# Designing a nanobody against a DUF6922 domain-containing protein

The target is a DUF6922 domain-containing protein from the Microgenomates group.

Target sequence: MIPKRLQGVLWSKRVSKLDKKRDAAYIVHQVLAHGGWQDLGWLIRTYGLGRIKRVFLDNPFRGYRPEKLNFAARILLGLKGFDEGKYGQTQLGRSR

Starting nanobody, numbered sequentially along the chain: EVQLVESGGGLVQAGGSLRLSCVASGITLKDNLLAWYRQPPGNERDWVATIFGTRGEYADSVKGRFTVSRDNAKNTLYLQMNSLEPEDTATYYCWDITYDIWGQGTLVTVSS

A model of the two together, with the target as the first chain:
Amino acid sequence: MIPKRLQGVLWSKRVSKLDKKRDAAYIVHQVLAHGGWQDLGWLIRTYGLGRIKRVFLDNPFRGYRPEKLNFAARILLGLKGFDEGKYGQTQLGRSR
Amino acid sequence: EVQLVESGGGLVQAGGSLRLSCVASGITLKDNLLAWYRQPPGNERDWVATIFGTRGEYADSVKGRFTVSRDNAKNTLYLQMNSLEPEDTATYYCWDITYDIWGQGTLVTVSS
């Protein structure tokens, strides 16, 4: 069961209509990009870091601010090299 | 049985320092996402710091004053608190986010 409190993070569909298996790519990316620590804890317990990593890599998503992408990919998932251009938002003229 | 036990709290004057410890038993803290939270009197728990590996993230109110660290050999999470202010008065809790396990808390009182 996906917690109702995640509706603020999972804004594209009602939580009651989401499925943890079918909608894994959406859920993983939204929580990594926008969730707080409690939401991240739920994500890790629900999927495991291994599956989160596989979903992240297999399903590129252009919704990450640079600091969130750095934490999710490099710190949490331990990725050393990946195609960052497939994940970051386009933010021309910004220093970070 | 899995248990997190905080220690090191106490009464300290403003400007002082304390080091909190959180010792785990029944689980290994290595590779876990770990955090410190605090609960000021009459308020909800507030995030203080989170550590994964050797990388720490901090609430703005404690940046530059607090340092989170771990000693994997001792299975212990630490919080070094410097330049303490009365507003830091709270019960401090460690949380293993990976396993969703909380300690019982240790009280820190900062007097002016």

Every structure and outcome described here is a computed prediction, and none has been measured in an experiment.

1. The first round makes F52M in the nanobody's CDR2 loop, where Phe52 rests against the target's Ile75 and Leu76. F52M is a predicted gain for binding, and it becomes the baseline. Met52 keeps Leu76 and trades Ile75 for the target's Leu49. Nearby, binder Leu33 reaches target Ile44 and Leu76, and binder Arg55 hydrogen-bonds to the Ile75 backbone, although binder Ile97 loses its backbone hydrogen bond to target Arg45. A flexible, nonpolar side chain may let its neighbors settle more closely onto this hydrophobic patch.

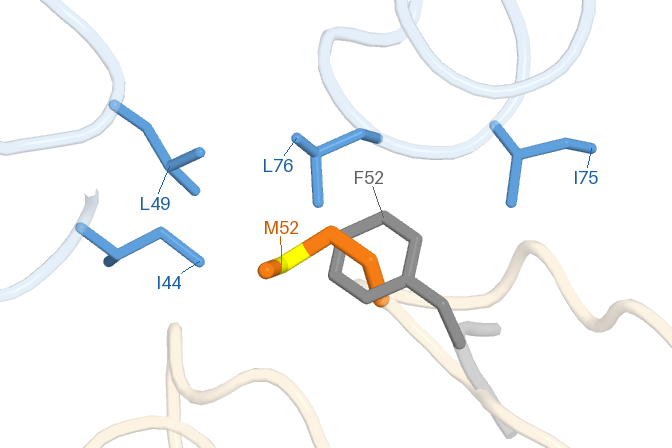
F52M beside target Ile44, Leu49, Ile75 and Leu76, with the old side chain in gray, the new one in orange and target residues in blue. In every panel, a dashed line is a polar contact in that particular model; the description keeps to bonds found in a majority of the models.

2. D31F puts an aromatic ring in CDR1, where Asp31 only grazes the target's Leu49. The variant is predicted to be a far worse binder than the baseline, and it is dropped. No reliable bound arrangement emerges, so there are no contacts to explain why a hydrophobic residue fares so poorly near a leucine.

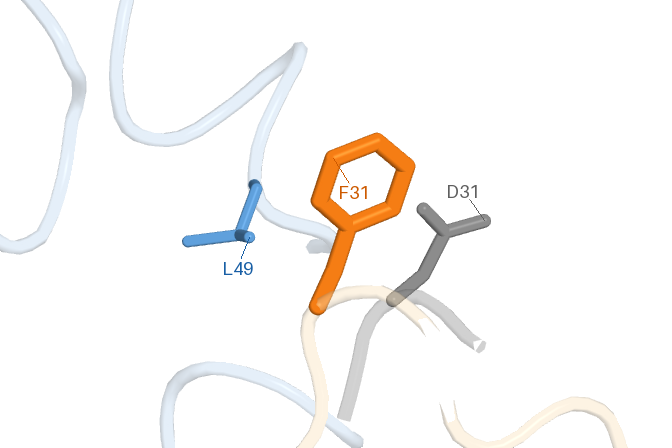
D31F with the target's Leu49.

3. M52Y/Y99G changes two loops at once. Met52 lies against target Leu49 and Leu76, while Tyr99 in CDR3 leans on target Arg45. If both substitutions are made, the nanobody is expected to bind far worse, so the baseline stands. Tyr52 keeps the methionine's partners, but Gly99 hardly reaches Arg45. Binder Ile97 regains its backbone hydrogen bond, while binder Leu33 leaves Leu76 and binder Arg55 loses its bonds to the target backbone at Ile75 and Leu76. Glycine may loosen CDR3, though this round cannot separate the two effects.

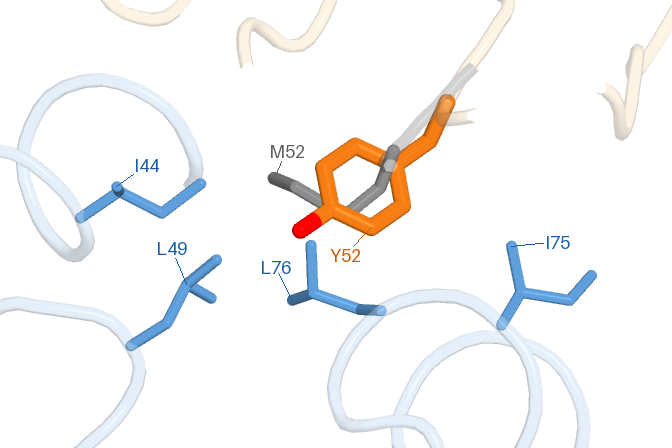
M52Y among target Ile44, Leu49, Ile75 and Leu76.

4. M52Y/R55Y places two tyrosines in CDR2. Met52 touches target Leu49 and Leu76, while Arg55 lies against target Ile75 and Gly78 and hydrogen-bonds to the backbone of Arg74, Ile75 and Leu76. According to the structural model, the pair increases binding, and both substitutions join the baseline. Tyr52 covers Ile75 and Leu76, and Tyr55 covers target Phe71 and Ile75. Binder Thr50 gains a hydrogen bond to target Trp37, and the Ile97 backbone bond to target Arg45 returns. Binder Leu33 exchanges target Ile44 and Leu76 for Leu40, and binder Glu57 leaves Phe71. Broad rings plausibly suit this nonpolar surface, but the credit belongs to the pair.

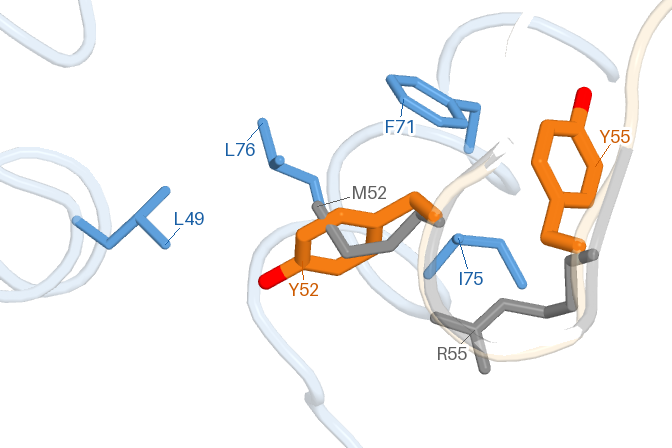
M52Y/R55Y with target Leu49, Phe71, Ile75 and Leu76, the old binder overlaid on the new pose.

5. Y52N puts a small amide in place of the ring that covers target Ile75 and Leu76. With Y52N in place, the target is predicted to be engaged far less well than by the baseline, and Tyr52 stays. The model cannot place this variant with confidence. A short, polar side chain is probably a poor partner for these aliphatic residues.

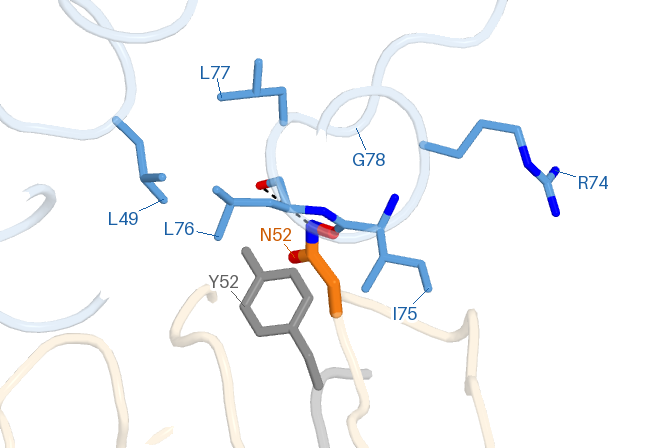
Y52N near target Leu49 and the stretch from Arg74 to Gly78.

6. Y52A/W95N replaces two aromatic residues: Tyr52, on target Ile75 and Leu76, and Trp95 in CDR3, on target Trp37 and Gln38. The pair is roughly binding-neutral in the prediction and is not carried forward. Ala52 touches target Phe71, and Asn95 hydrogen-bonds to Gln38. Binder Leu33 gives up Trp37 and picks up target Ile44 and Leu76. An even result like this could reflect either two harmless substitutions or two effects that cancel.

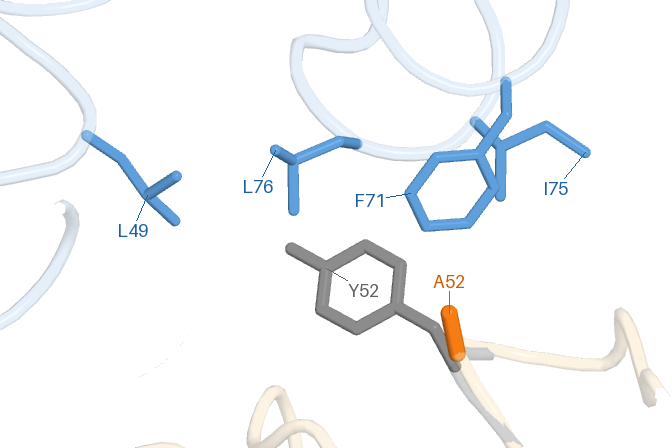
Y52A, from the Y52A/W95N pair, with target Leu49, Phe71, Ile75 and Leu76.

7. Y52A now comes alone, removing the ring from target Ile75 and Leu76 while the binder keeps Trp95. The variant is computed to be a worse binder than the baseline and is set aside. Ala52 only brushes target Phe71 and Ile75, and binder Leu33 loses target Leu40. A methyl group is probably too small to cover the patch. Comparison with round 6 suggests that W95N makes up for this loss, at least when position 52 is alanine.

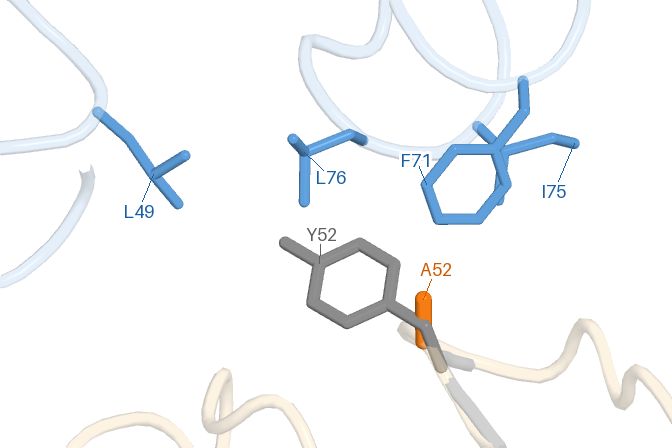
Y52A alone, with target Leu49, Phe71, Ile75 and Leu76.

8. D100E lengthens an acidic CDR3 side chain that sits against target Arg45. If this substitution is made, the nanobody is predicted to bind far worse, so Asp100 stays. Glu100 still touches Arg45 and forms salt bridges with both it and target Arg5, while binder Thr50 loses its hydrogen bond to target Trp37. The contacts do not readily explain so large a drop. Exposed salt bridges often contribute little, and the longer reach may disturb the fit elsewhere.

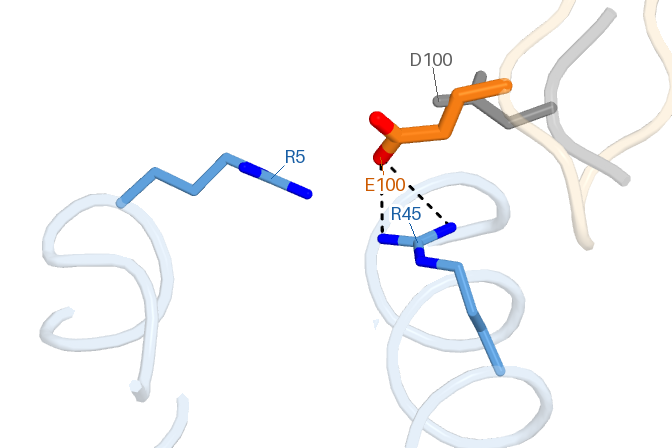
D100E with the target's Arg5 and Arg45.

9. W95Y puts a smaller aromatic residue in CDR3, where Trp95 touches target Trp37 and Gln38. In the structural model, W95Y increases binding, and it enters the baseline alongside Tyr52 and Tyr55. Tyr95 keeps only the contact with Gln38, and the other contacts are unchanged. Together with the asparagine in round 6, this suggests that the position prefers something less bulky and more polar than tryptophan beside the target's glutamine.

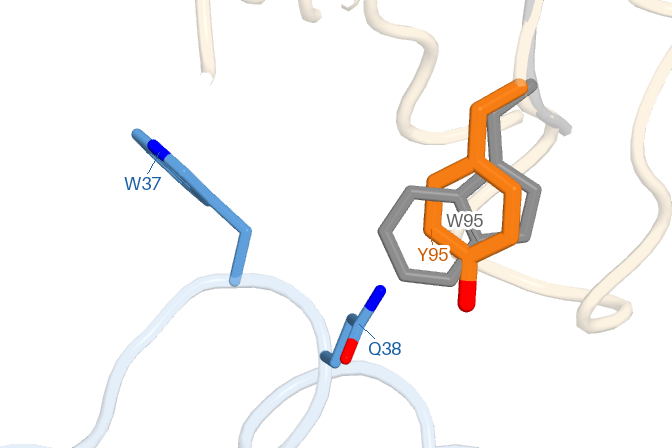
W95Y with the target's Trp37 and Gln38.

10. K30A/Y55R trims Lys30 in CDR1, which has no lasting contact with the target, and restores arginine where Tyr55 meets target Phe71 and Ile75. With both in place, the modelled engagement is far poorer than the baseline's, and neither is kept. The variant has no dependable pose. Loss of the ring at position 55 is a plausible cause, but an indirect role for Lys30 cannot be excluded.

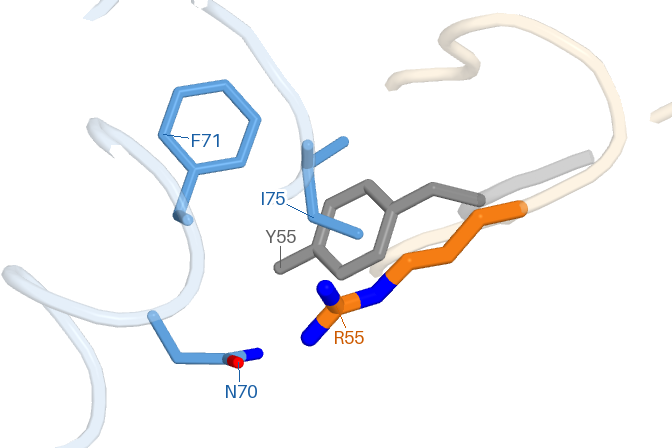
Y55R with target Asn70, Phe71 and Ile75, the variant overlaid on the earlier design's pose.

11. Y52W/D100W introduces tryptophan in both CDR2 and CDR3. Tyr52 contacts target Ile75 and Leu76, and Asp100 contacts target Arg45. The pair is a large predicted loss for binding, leaving the baseline unchanged. The computed complex is too uncertain to read contacts from. Either bulky ring might crowd the interface, and removing a negative charge beside Arg45 could also matter.

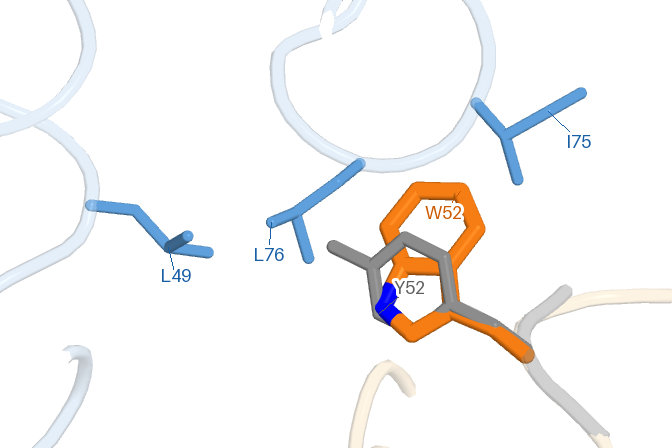
Y52W with target Leu49, Ile75 and Leu76, the variant overlaid on the earlier design's pose.

12. Y52H/Y55R puts more polar residues in place of the tyrosines that together cover target Phe71, Ile75 and Leu76. This variant is predicted to be a much worse binder than the baseline and is discarded. The nanobody shifts: His52 touches and hydrogen-bonds to target Arg65, while Arg55 finds no steady partner. Binder Leu33 loses target Leu40, binder Tyr95 loses target Gln38, and the Thr50 hydrogen bond to target Trp37 disappears. The tyrosines may therefore help hold the whole interface in register.

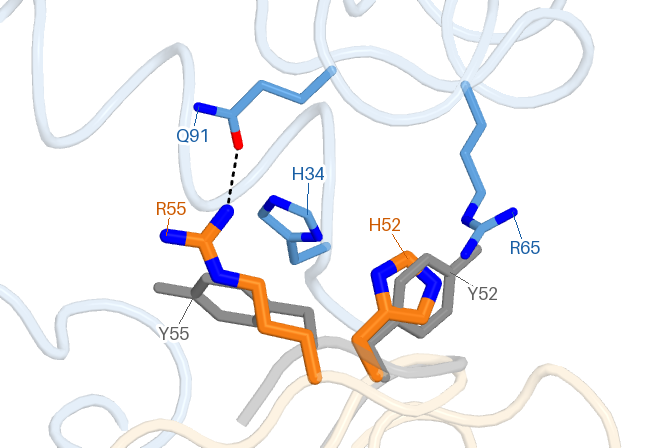
Y52H/Y55R with target His34, Arg65 and Gln91, the old binder overlaid on the new pose.

13. Y52F/Y55K removes the hydroxyl from Tyr52, on target Ile75 and Leu76, and puts lysine in place of Tyr55, on target Phe71 and Ile75. If the pair is introduced, binding is expected to be far worse, so both tyrosines remain. Phe52 keeps the old contacts and adds target Leu49, but Lys55 reaches only Ile75, and binder Thr50 loses its hydrogen bond to target Trp37. Losing the ring against Phe71 is a likely cost, although the missing hydroxyl at position 52 may contribute.

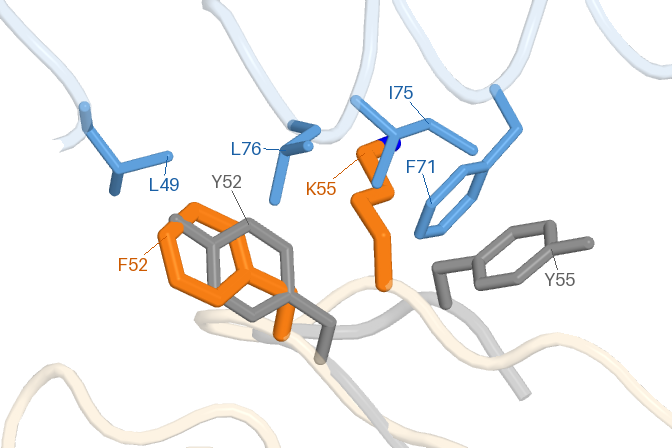
Y52F/Y55K with target Leu49, Phe71, Ile75 and Leu76.

14. Y55L exchanges the ring on target Phe71 and Ile75 for a branched aliphatic side chain. According to the model, Y55L sharply decreases binding, and it is not adopted. No trustworthy pose is available to inspect. Because this substitution comes alone, it suggests that hydrophobicity is not enough at position 55, and that tyrosine's flat ring, reach or hydroxyl matters.

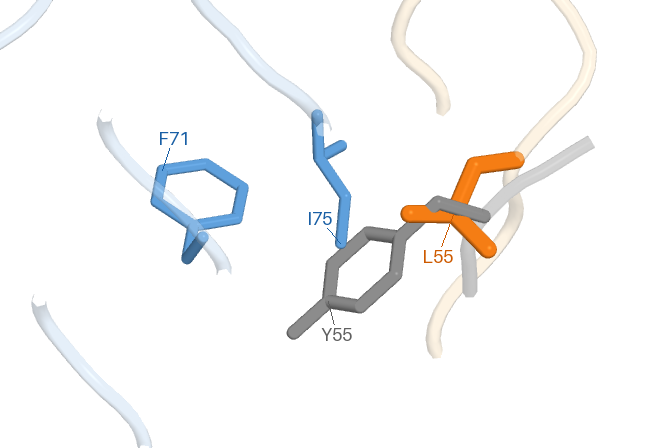
Y55L with the target's Phe71 and Ile75.

15. I97D places a carboxylate in CDR3, where Ile97 rests on target Trp37 and hydrogen-bonds through its backbone to target Arg45. With I97D in place, the target is predicted to be engaged far less well, and Ile97 stays. The model settles on no clear binding mode. Aspartate probably removes nonpolar contact with Trp37 and is costly to strip of water, even with an arginine nearby.

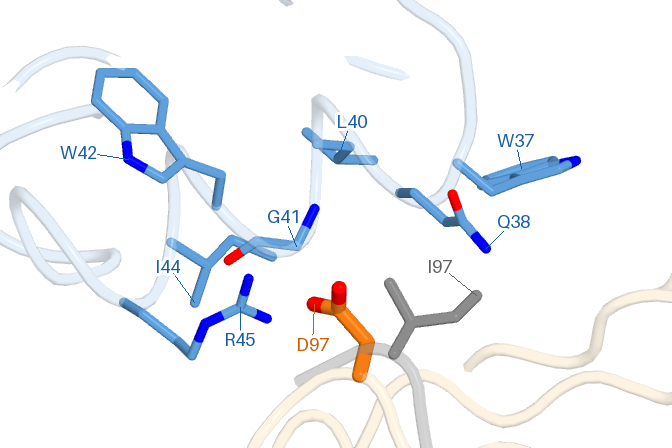
I97D with target residues including Trp37, Gly41, Ile44 and Arg45, the variant overlaid on the earlier design's pose.

16. L33V/D100N shortens Leu33 in CDR1, which touches target Trp37 and Leu40, and neutralizes Asp100 beside target Arg45. The pair is a large computed loss for binding and is dropped. Val33 keeps only Trp37, and Asn100 makes no stable contact. Binder Trp47 loses Trp37, binder Thr50 loses its hydrogen bond there, and binder Tyr95 leaves target Gln38. Meanwhile binder Asp31 meets target Leu49, and binder Tyr52 gains Trp37 and a hydrogen bond to the target's Leu76 backbone. Either the shorter reach or the missing charge could drive this rearrangement.

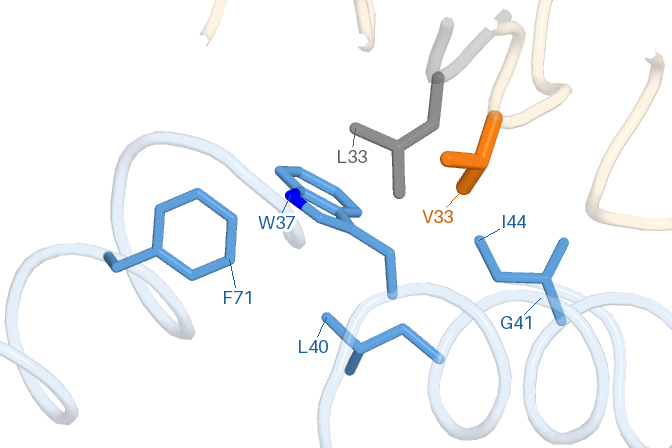
L33V with target Trp37, Leu40, Gly41, Ile44 and Phe71.

17. L33F enlarges the same CDR1 residue, which sits against target Trp37 and Leu40. The variant is predicted to be a far worse binder than the baseline, so leucine is retained. Phe33 keeps both partners and adds target Ile44 and Leu76, but the nanobody adopts a different pose. The ring probably does not fit the space that leucine occupies, so its extra contacts may come at the expense of the overall fit.

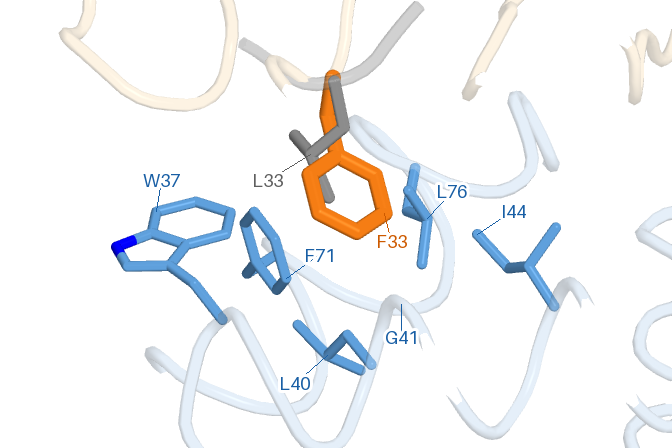
L33F with target Trp37, Leu40, Gly41, Ile44, Phe71 and Leu76.

18. Y99R adds a positive charge to CDR3, where Tyr99 now only skims target Arg45. If Y99R is made, the nanobody is expected to bind about equally well, and the baseline keeps its tyrosine. Arg99 also makes only glancing contact, while binder Asp100 gains a salt bridge with Arg45. Position 99 seems peripheral enough to accept another large side chain, even a charged one.

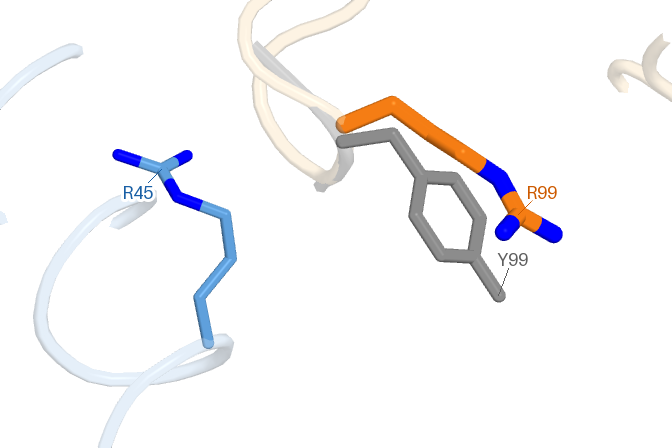
Y99R with the target's Arg45.

The best design overall is the baseline from round 9. It carries F52Y/R55Y/W95Y relative to the starting nanobody, is predicted to bind far better, and has a confidently modelled interface.

Final sequence: EVQLVESGGGLVQAGGSLRLSCVASGITLKDNLLAWYRQPPGNERDWVATIYGTYGEYADSVKGRFTVSRDNAKNTLYLQMNSLEPEDTATYYCYDITYDIWGQGTLVTVSS

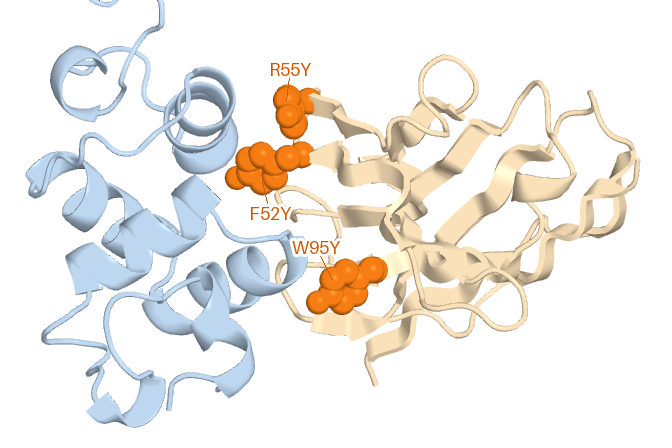
The final complex, with the target in pale blue, the binder in pale orange and the side chains of F52Y/R55Y/W95Y as orange spheres.

The predictions favor a binder that covers the target's largely hydrophobic helical surface with closely fitted side chains. Target Phe71, Ile75 and Leu76 are best served by tyrosines at binder positions 52 and 55. Target Trp37 is surrounded by binder Leu33, Trp47, Thr50, Glu57 and Ile97, with Thr50 supplying a hydrogen bond. Position 33 favors a medium-sized leucine, which also reaches target Leu40, and position 95 favors tyrosine over tryptophan against target Gln38. At target Arg45, the preferred arrangement is a nonpolar Ile97 bonding through its backbone and a short, acidic Asp100.

The predictions argue against small side chains at binder position 52, leucine at 55, phenylalanine at 31 or 33, aspartate at 97 and glutamate at 100. Replacing Tyr55 with a positive residue or Tyr99 with glycine also looks unfavorable, though these appear only in paired substitutions. Extra contacts and new salt bridges do not reliably improve predicted binding, so each is best judged by what happens to the rest of the interface.